# Minibinder variants against a Pseudomonas repeat protein

The target is a Pseudomonas "leucine rich repeat variant" protein, or possibly one domain of it.

Target sequence: MINSAAEFMSLIESDDPTLKSRAISDEAEMHVWESMLEQHADYELMLLQNNTIPAIILAKLALSGNWKTRHTVARKRKLDLDSMHLLSRDEEPRVRQAIAANQKTPIEILERLSKDTVTNVKQVAHYNLDLRKKQQQ

Its site is mostly helical and mixes hydrophobic, polar and charged side chains. The 67-residue binder meets it with strands and loops.

Starting binder: SEIEEAIEKTAEEAAEALGGEITKLEYDDNGKFYFSEVDVENDDEKYYVVFILRPSGKLLIFTIEEQ

A model of the two together, with the target as the first chain:
Amino acid sequence: MINSAAEFMSLIESDDPTLKSRAISDEAEMHVWESMLEQHADYELMLLQNNTIPAIILAKLALSGNWKTRHTVARKRKLDLDSMHLLSRDEEPRVRQAIAANQKTPIEILERLSKDTVTNVKQVAHYNLDLRKKQQQ
Amino acid sequence: SEIEEAIEKTAEEAAEALGGEITKLEYDDNGKFYFSEVDVENDDEKYYVVFILRPSGKLLIFTIEEQ
Repeated sequence: MINSAAEFMSLIESDDPTLKSRAISDEAEMHVWESMLEQHADYELMLLQNNTIPAIILAKLALSGNWKTRHTVARKRKLDLDSMHLLSRDEEPRVRQAIAANQKTPIEILERLSKDTVTNVKQVAHYNLDLRKKQQQ
Repeated sequence: SEIEEAIEKTAEEAAEALGGEITKLEYDDNGKFYFSEVDVENDDEKYYVVFILRPSGKLLIFTIEEQ
């Protein structure tokens, strides 16, 4: 259990593999996640390396002004549907492409992204849409 | 620069370990960390590699995802 933002930052930056593994795998109380978001925005990408991060915190990070944070969030399989819809319409095509590549993305979103104006987004969506249709046959 | 060279070296080492070629390398910094993304392809698979460095070149995070 990670008990503070200071503890998380110490663990993730540690040279000790056991301590770093705790930063990736340990749970934390909600106030720790919220403190990181409110007071340590520079750690958003490091925070996203934790495998226990709650879906509600992912939804908050989906609103980040940093497109790389939104891109990393878009790849998470436990991302909620509202955030998937939001990020599928993101201004940054690399974020939309990450949604098109996400295994949990609903087929209706893939169908819309297969008509995206940006070639890379369109191609990834087409490929994954076709793959899912073949798996249904 | 030293950090750019460290990023490029780390990306090349990842590509070599995967038996593939780098098809995309992008990075950015937020004042404390360098976030790096690499696309690597070999004949069979595509990979997405992420690594995070301090400006000193210290590697903090390294992950590989098959696409």

All structures and outcomes here are computed predictions, not measurements. Each variant mutates the incumbent, the best binder so far.

## L60->Q

Q: Binder L60, on strand 4, touches target M46 and makes a backbone hydrogen bond to target K20. What does L60->Q mean for binding?

A: Reduced predicted binding, so the start remains the incumbent. No reliable pose emerges; a polar amide probably suits the methionine less well than leucine does.

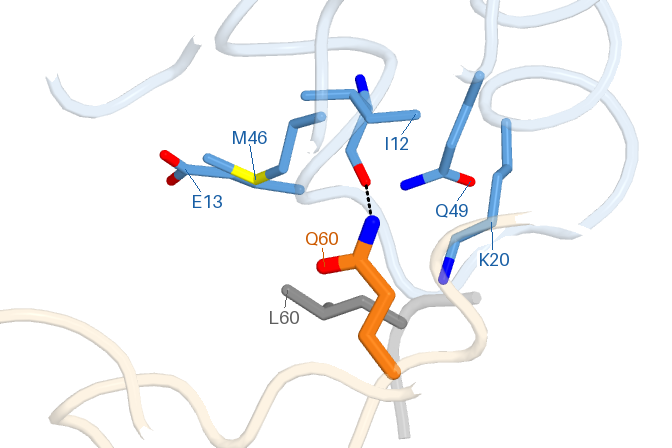
L60->Q (old side chain gray, new orange) with target I12, E13, K20, M46 and Q49 (blue). In every panel, a dashed line is a polar contact in that particular model; only those that persist from model to model count as bonds in the text.

## D28->Q

Q: Binder D28, on strand 1, only grazes target K68. Would you keep D28->Q or drop it?

A: Keep it; predicted binding improves greatly. Q28 hydrogen-bonds to target N66 and lies against target K68, so its extra reach may help in this setting. Elsewhere, binder V50, K58 and L60 gain contacts with target Q49, E13 and I12, respectively.

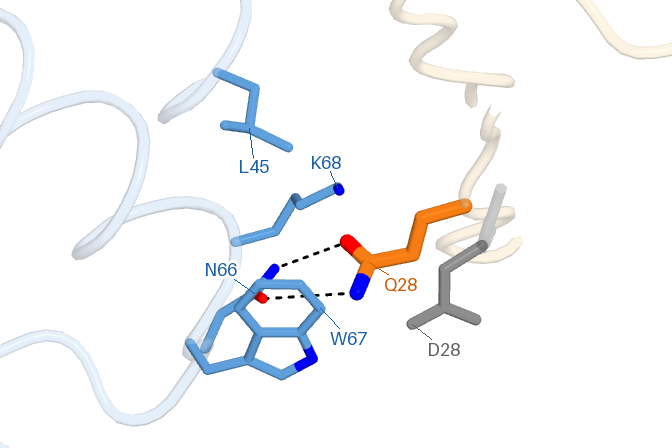
D28->Q with target L45, N66, W67 and K68.

## K32->L + L60->F

Q: Binder loop residue K32 salt-bridges to target D42 and touches target Y43; the L60 side chain rests on target I12, E13 and M46. How would you characterise this pair's outcome?

A: Severely impaired binding is predicted, with no dependable pose. Lost charge pairing or aromatic crowding could be responsible.

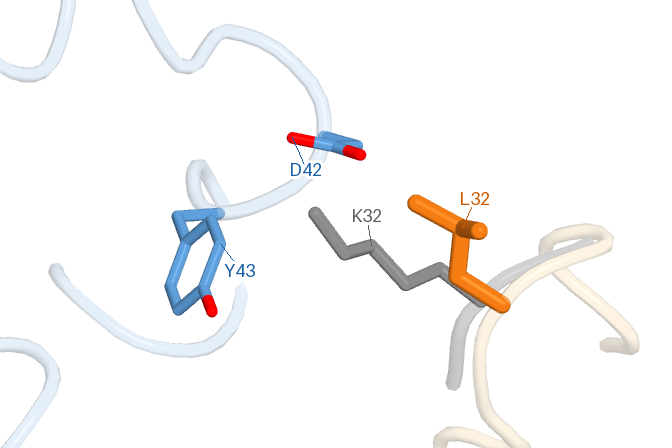
K32->L overlaid on the earlier pose, with target D42 and Y43.

## E26->S + L60->E

Q: Binder E26, on strand 1, salt-bridges to target K68, while L60 lies against target I12, E13 and M46. What is the net effect?

A: A large predicted loss, leaving the placement uncertain. Glutamate plausibly fits poorly beside hydrophobic residues and target E13, though the missing salt bridge may also matter.

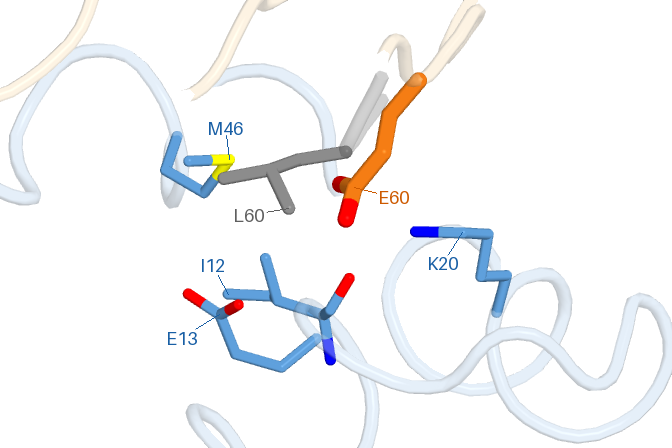
L60->E overlaid on the earlier pose, with target I12, E13, K20 and M46.

## F33->Y + E37->Y

Q: Binder loop residue F33 touches target Y43 and M46; E37, on strand 2, salt-bridges to target K68. What follows when both become tyrosine?

A: Sharply reduced predicted binding and no settled pose. Removing the acid facing target K68 may be costly, but neither mutation is isolated.

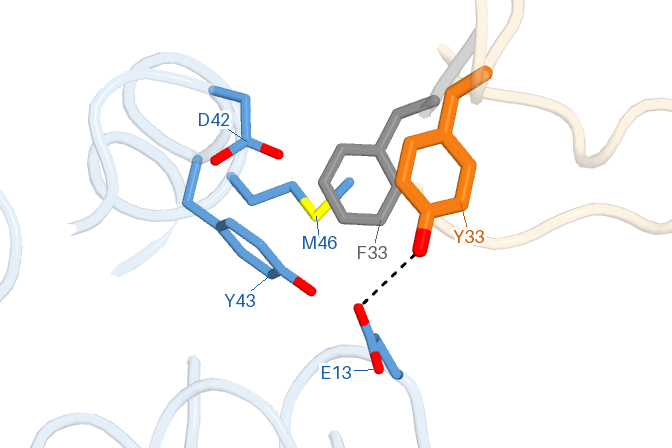
F33->Y with target E13, D42, Y43 and M46.

## F35->L

Q: Binder F35, on strand 2, sits against target L45 and K68. Keep F35->L or drop it?

A: Drop it; modelled binding suffers badly, and no convincing complex forms. Leucine is still hydrophobic, which suggests that the ring's size and flat face matter.

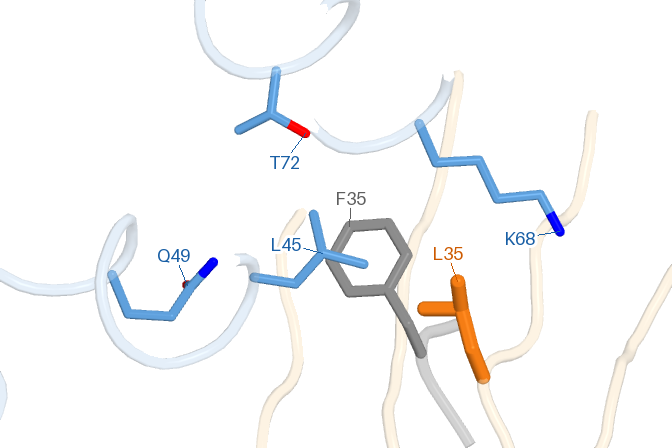
F35->L with target L45, Q49, K68 and T72.

## Q28->D + R54->D + K58->D

Q: Binder Q28 contacts target N66 and K68, and loop residues R54 and K58 salt-bridge to target E13. How does binding fare with aspartate at all three?

A: It is heavily impaired in the prediction, with no trustworthy pose. Repulsion from target E13 is a likely contributor.

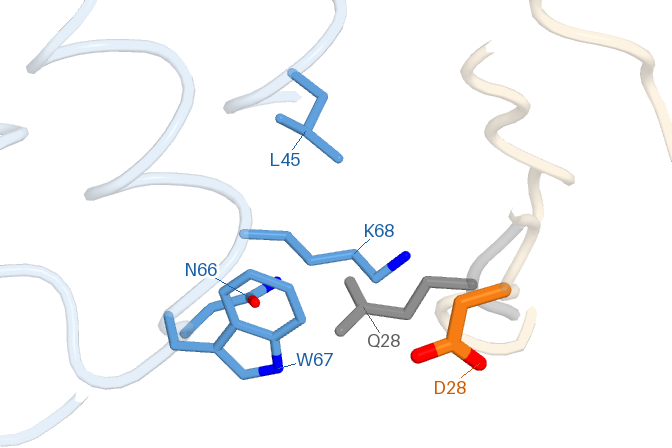
Q28->D with target L45, N66, W67 and K68.

## F33->Y + R54->N

Q: Binder F33 leans on target Y43 and M46, and R54 pairs with target E13. What is the net result?

A: A large loss of predicted binding, with the pose unresolved. Short, neutral asparagine cannot replace the salt bridge, although the tyrosine could share the blame.

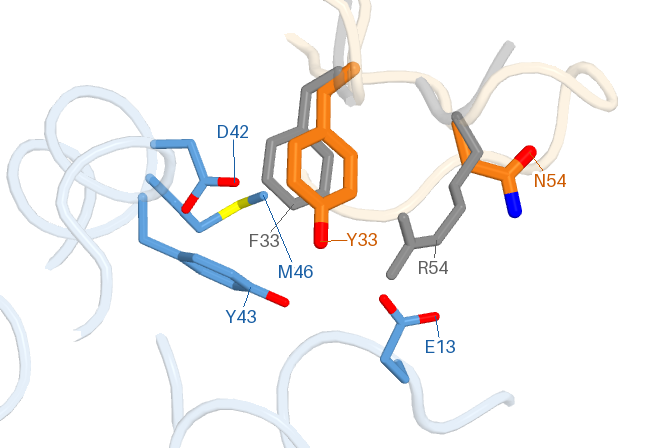
F33->Y + R54->N overlaid on the earlier pose, with target E13, D42, Y43 and M46.

## N30->M + F33->Y

Q: Binder loop residue N30 hydrogen-bonds to the backbone of target D42, while F33 touches target Y43 and M46. What is the consequence for binding?

A: Enhanced predicted binding, making this the incumbent. M30 rests on target L45, while Y33 takes over the bond to target D42 and touches target M46. Binder I61 gains contact with target I12. The mutations may cooperate, one adding hydrophobic contact as the other replaces the hydrogen bond.

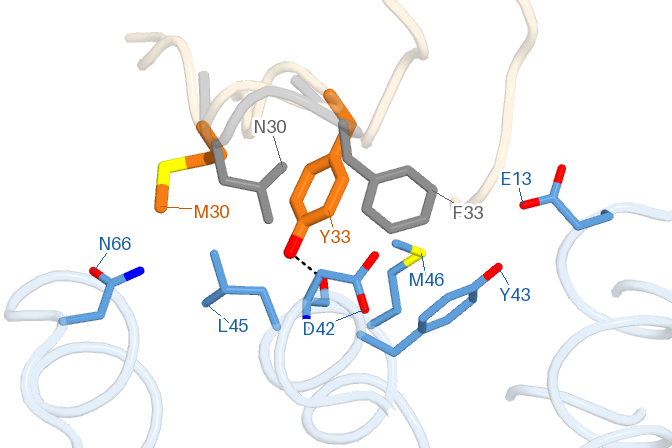
N30->M + F33->Y with target E13, D42, Y43, L45, M46 and N66.

## R54->D + T63->Y

Q: Binder R54 pairs with target E13; T63, on strand 4, touches target I24 and hydrogen-bonds to target Q49. Is this variant one to keep?

A: Drop it; expected binding falls steeply, and the binder has no clear placement. Charge repulsion and tyrosine's bulk are both plausible causes.

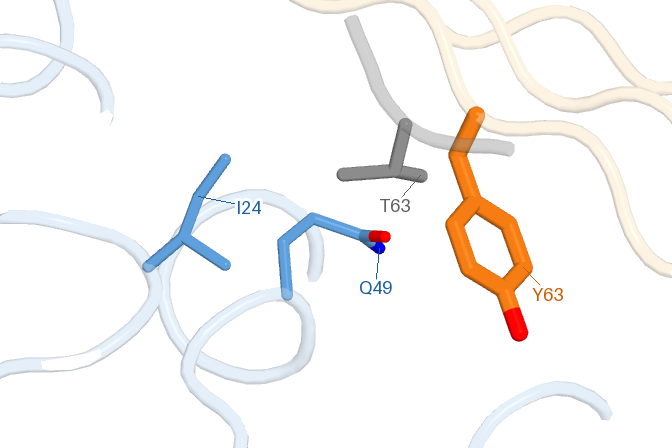
T63->Y with target I24 and Q49.

## T63->I

Q: Binder T63 offers packing to target I24 and a hydrogen bond to target Q49. How would you characterise T63->I?

A: Impaired predicted binding, so threonine stays. I63 touches both partners but lacks the hydroxyl, which probably explains the decline. Binder V50 also loses contact with target Q49, and binder I61 with target I12, although binder E26 regains its salt bridge to target K68.

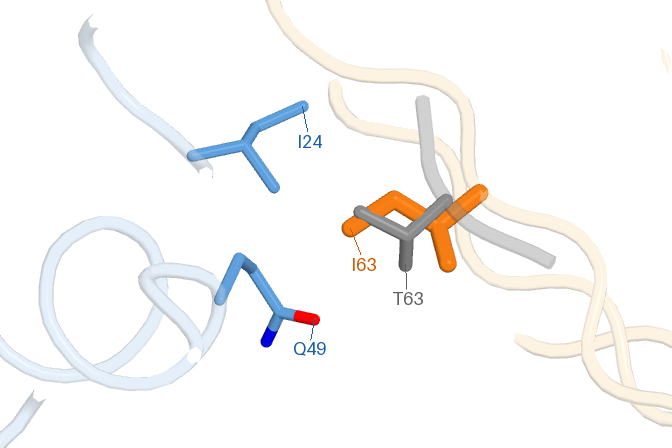
T63->I with target I24 and Q49.

## Q28->D + Y48->F + I61->L

Q: Binder Q28 now touches target W67, Y48 on strand 3 meets target R75, and I61 on strand 4 contacts target I12, M46 and Q49. What is the net effect?

A: A predicted net gain, and all three are carried forward. D28 salt-bridges to target K68, F48 stays against target R75, and L61 adds target I24 to the existing contacts. The bridge or the broader packing may help, but neither is isolated. Aspartate only grazed that lysine at the start, so its value seems to depend on its surroundings.

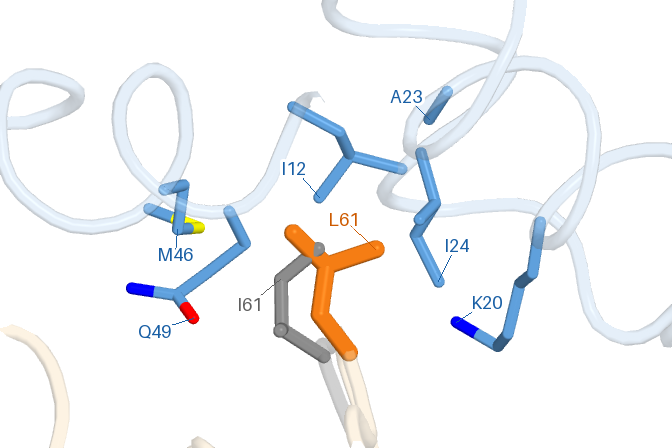
I61->L with target I12, K20, A23, I24, M46 and Q49.

## R54->H

Q: Binder R54 still salt-bridges to target E13. What does histidine here mean for binding?

A: Greatly reduced predicted binding. H54 makes no lasting target contact, and binder K58 shifts its salt bridge from target E13 to D15. Histidine is probably too short and too weakly charged to stand in for arginine.

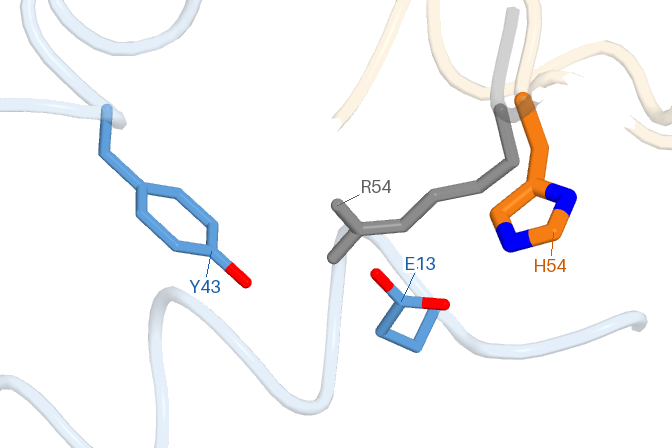
R54->H with target E13 and Y43.

## T63->Y

Q: Binder T63 retains its contacts with target I24 and Q49. Would you keep T63->Y on its own?

A: Drop it; predicted binding suffers greatly, with no credible pose. Tyrosine has a hydroxyl, but its long ring probably misplaces that group and crowds the site.

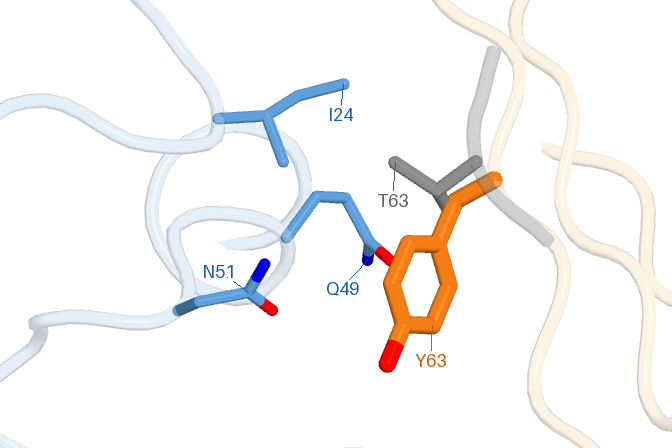
T63->Y with target I24, Q49 and N51.

## Y33->F + F35->L

Q: Binder Y33 bonds to the backbone of target D42 and touches target L45 and M46; F35 meets target L45 and K68. How does this pair fare?

A: Modelled binding is severely impaired and the pose is uncertain. F35->L was already damaging alone, so the cost of removing the Y33 hydroxyl remains unknown.

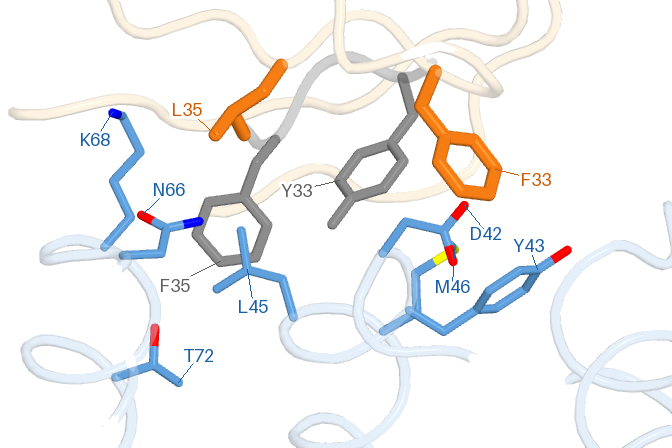
Y33->F + F35->L with target D42, Y43, L45, M46, N66, K68 and T72.

## I52->K + L60->F + Q67->K

Q: Binder I52, on strand 3, touches target M46; L60 covers target I12, E13 and M46; terminal Q67 brushes target R75. What is the net change?

A: A large predicted loss, without a reliable complex. Charge or extra bulk beside target M46 could disrupt the packing.

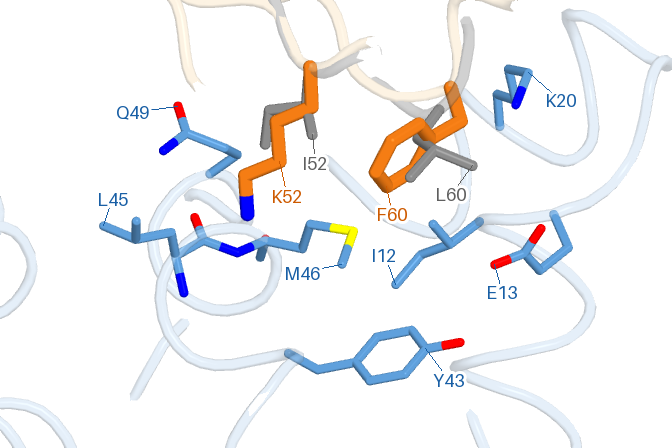
I52->K + L60->F overlaid on the earlier pose, with target I12, E13, K20, Y43, L45, M46 and Q49.

## F35->A + F48->Q + F62->W

Q: Binder F35 rests on target L45 and K68, F48 lies against target R75, and F62 on strand 4 skims target I24. What happens to binding?

A: It is much reduced in the prediction, with no firm placement. Losing the F35 ring is a likely cause, though the other mutations may contribute.

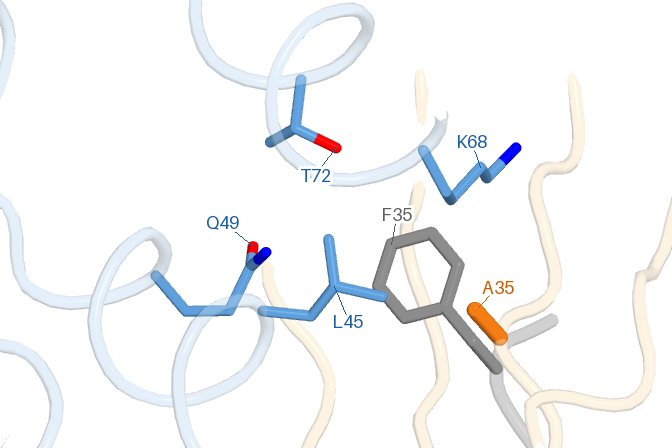
F35->A with target L45, Q49, K68 and T72.

## L59->D

Q: Binder loop residue L59 makes a backbone hydrogen bond to target K20. Keep L59->D or drop it?

A: Drop it; predicted binding falls sharply and no pose is convincing. A backbone contact does not explain this; aspartate may disturb the binder's own structure.

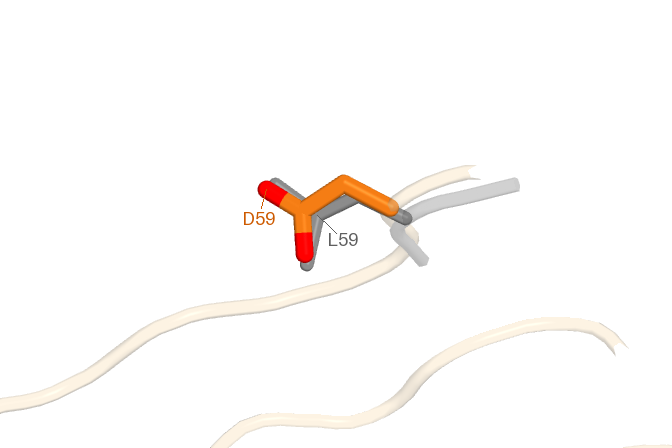
L59->D, with no target residue near enough to draw.

## The final incumbent

The best design comes from Q28->D + Y48->F + I61->L and is predicted to bind far better than the start. With position 28 back at aspartate, its net mutations are N30->M + F33->Y + Y48->F + I61->L.

Final binder: SEIEEAIEKTAEEAAEALGGEITKLEYDDMGKYYFSEVDVENDDEKYFVVFILRPSGKLLLFTIEEQ

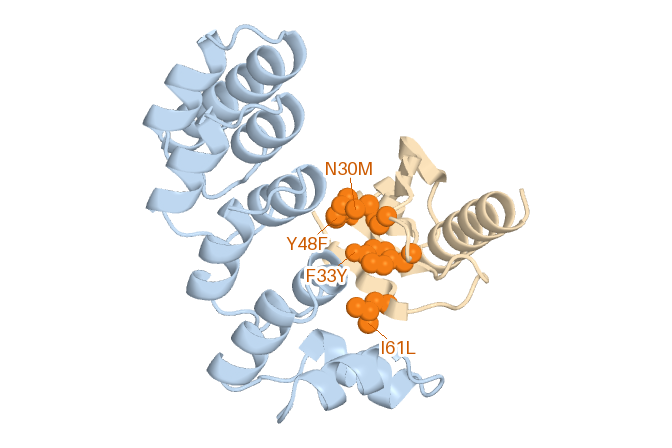
The final complex, with the target pale blue, the binder pale orange and side chains that differ from the start as orange spheres.

## What this target wants

The predictions favor aliphatic side chains at binder positions 52, 60 and 61, together covering target I12, I24 and M46. They also favor binder M30, Y33 and especially the F35 ring around target L45, with binder F48 against target R75.

Around that packing, the favored design matches charges: binder R54 and K58 face target E13, binder K32 faces target D42, and binder D28 and E37 face target K68. Binder Y33 and the small T63 supply hydrogen bonds to target D42 and Q49, respectively.

The predictions argue against shrinking binder F35, replacing R54 with a shorter, uncharged residue, making L60 polar or L59 acidic, and giving position 63 more bulk or no hydroxyl.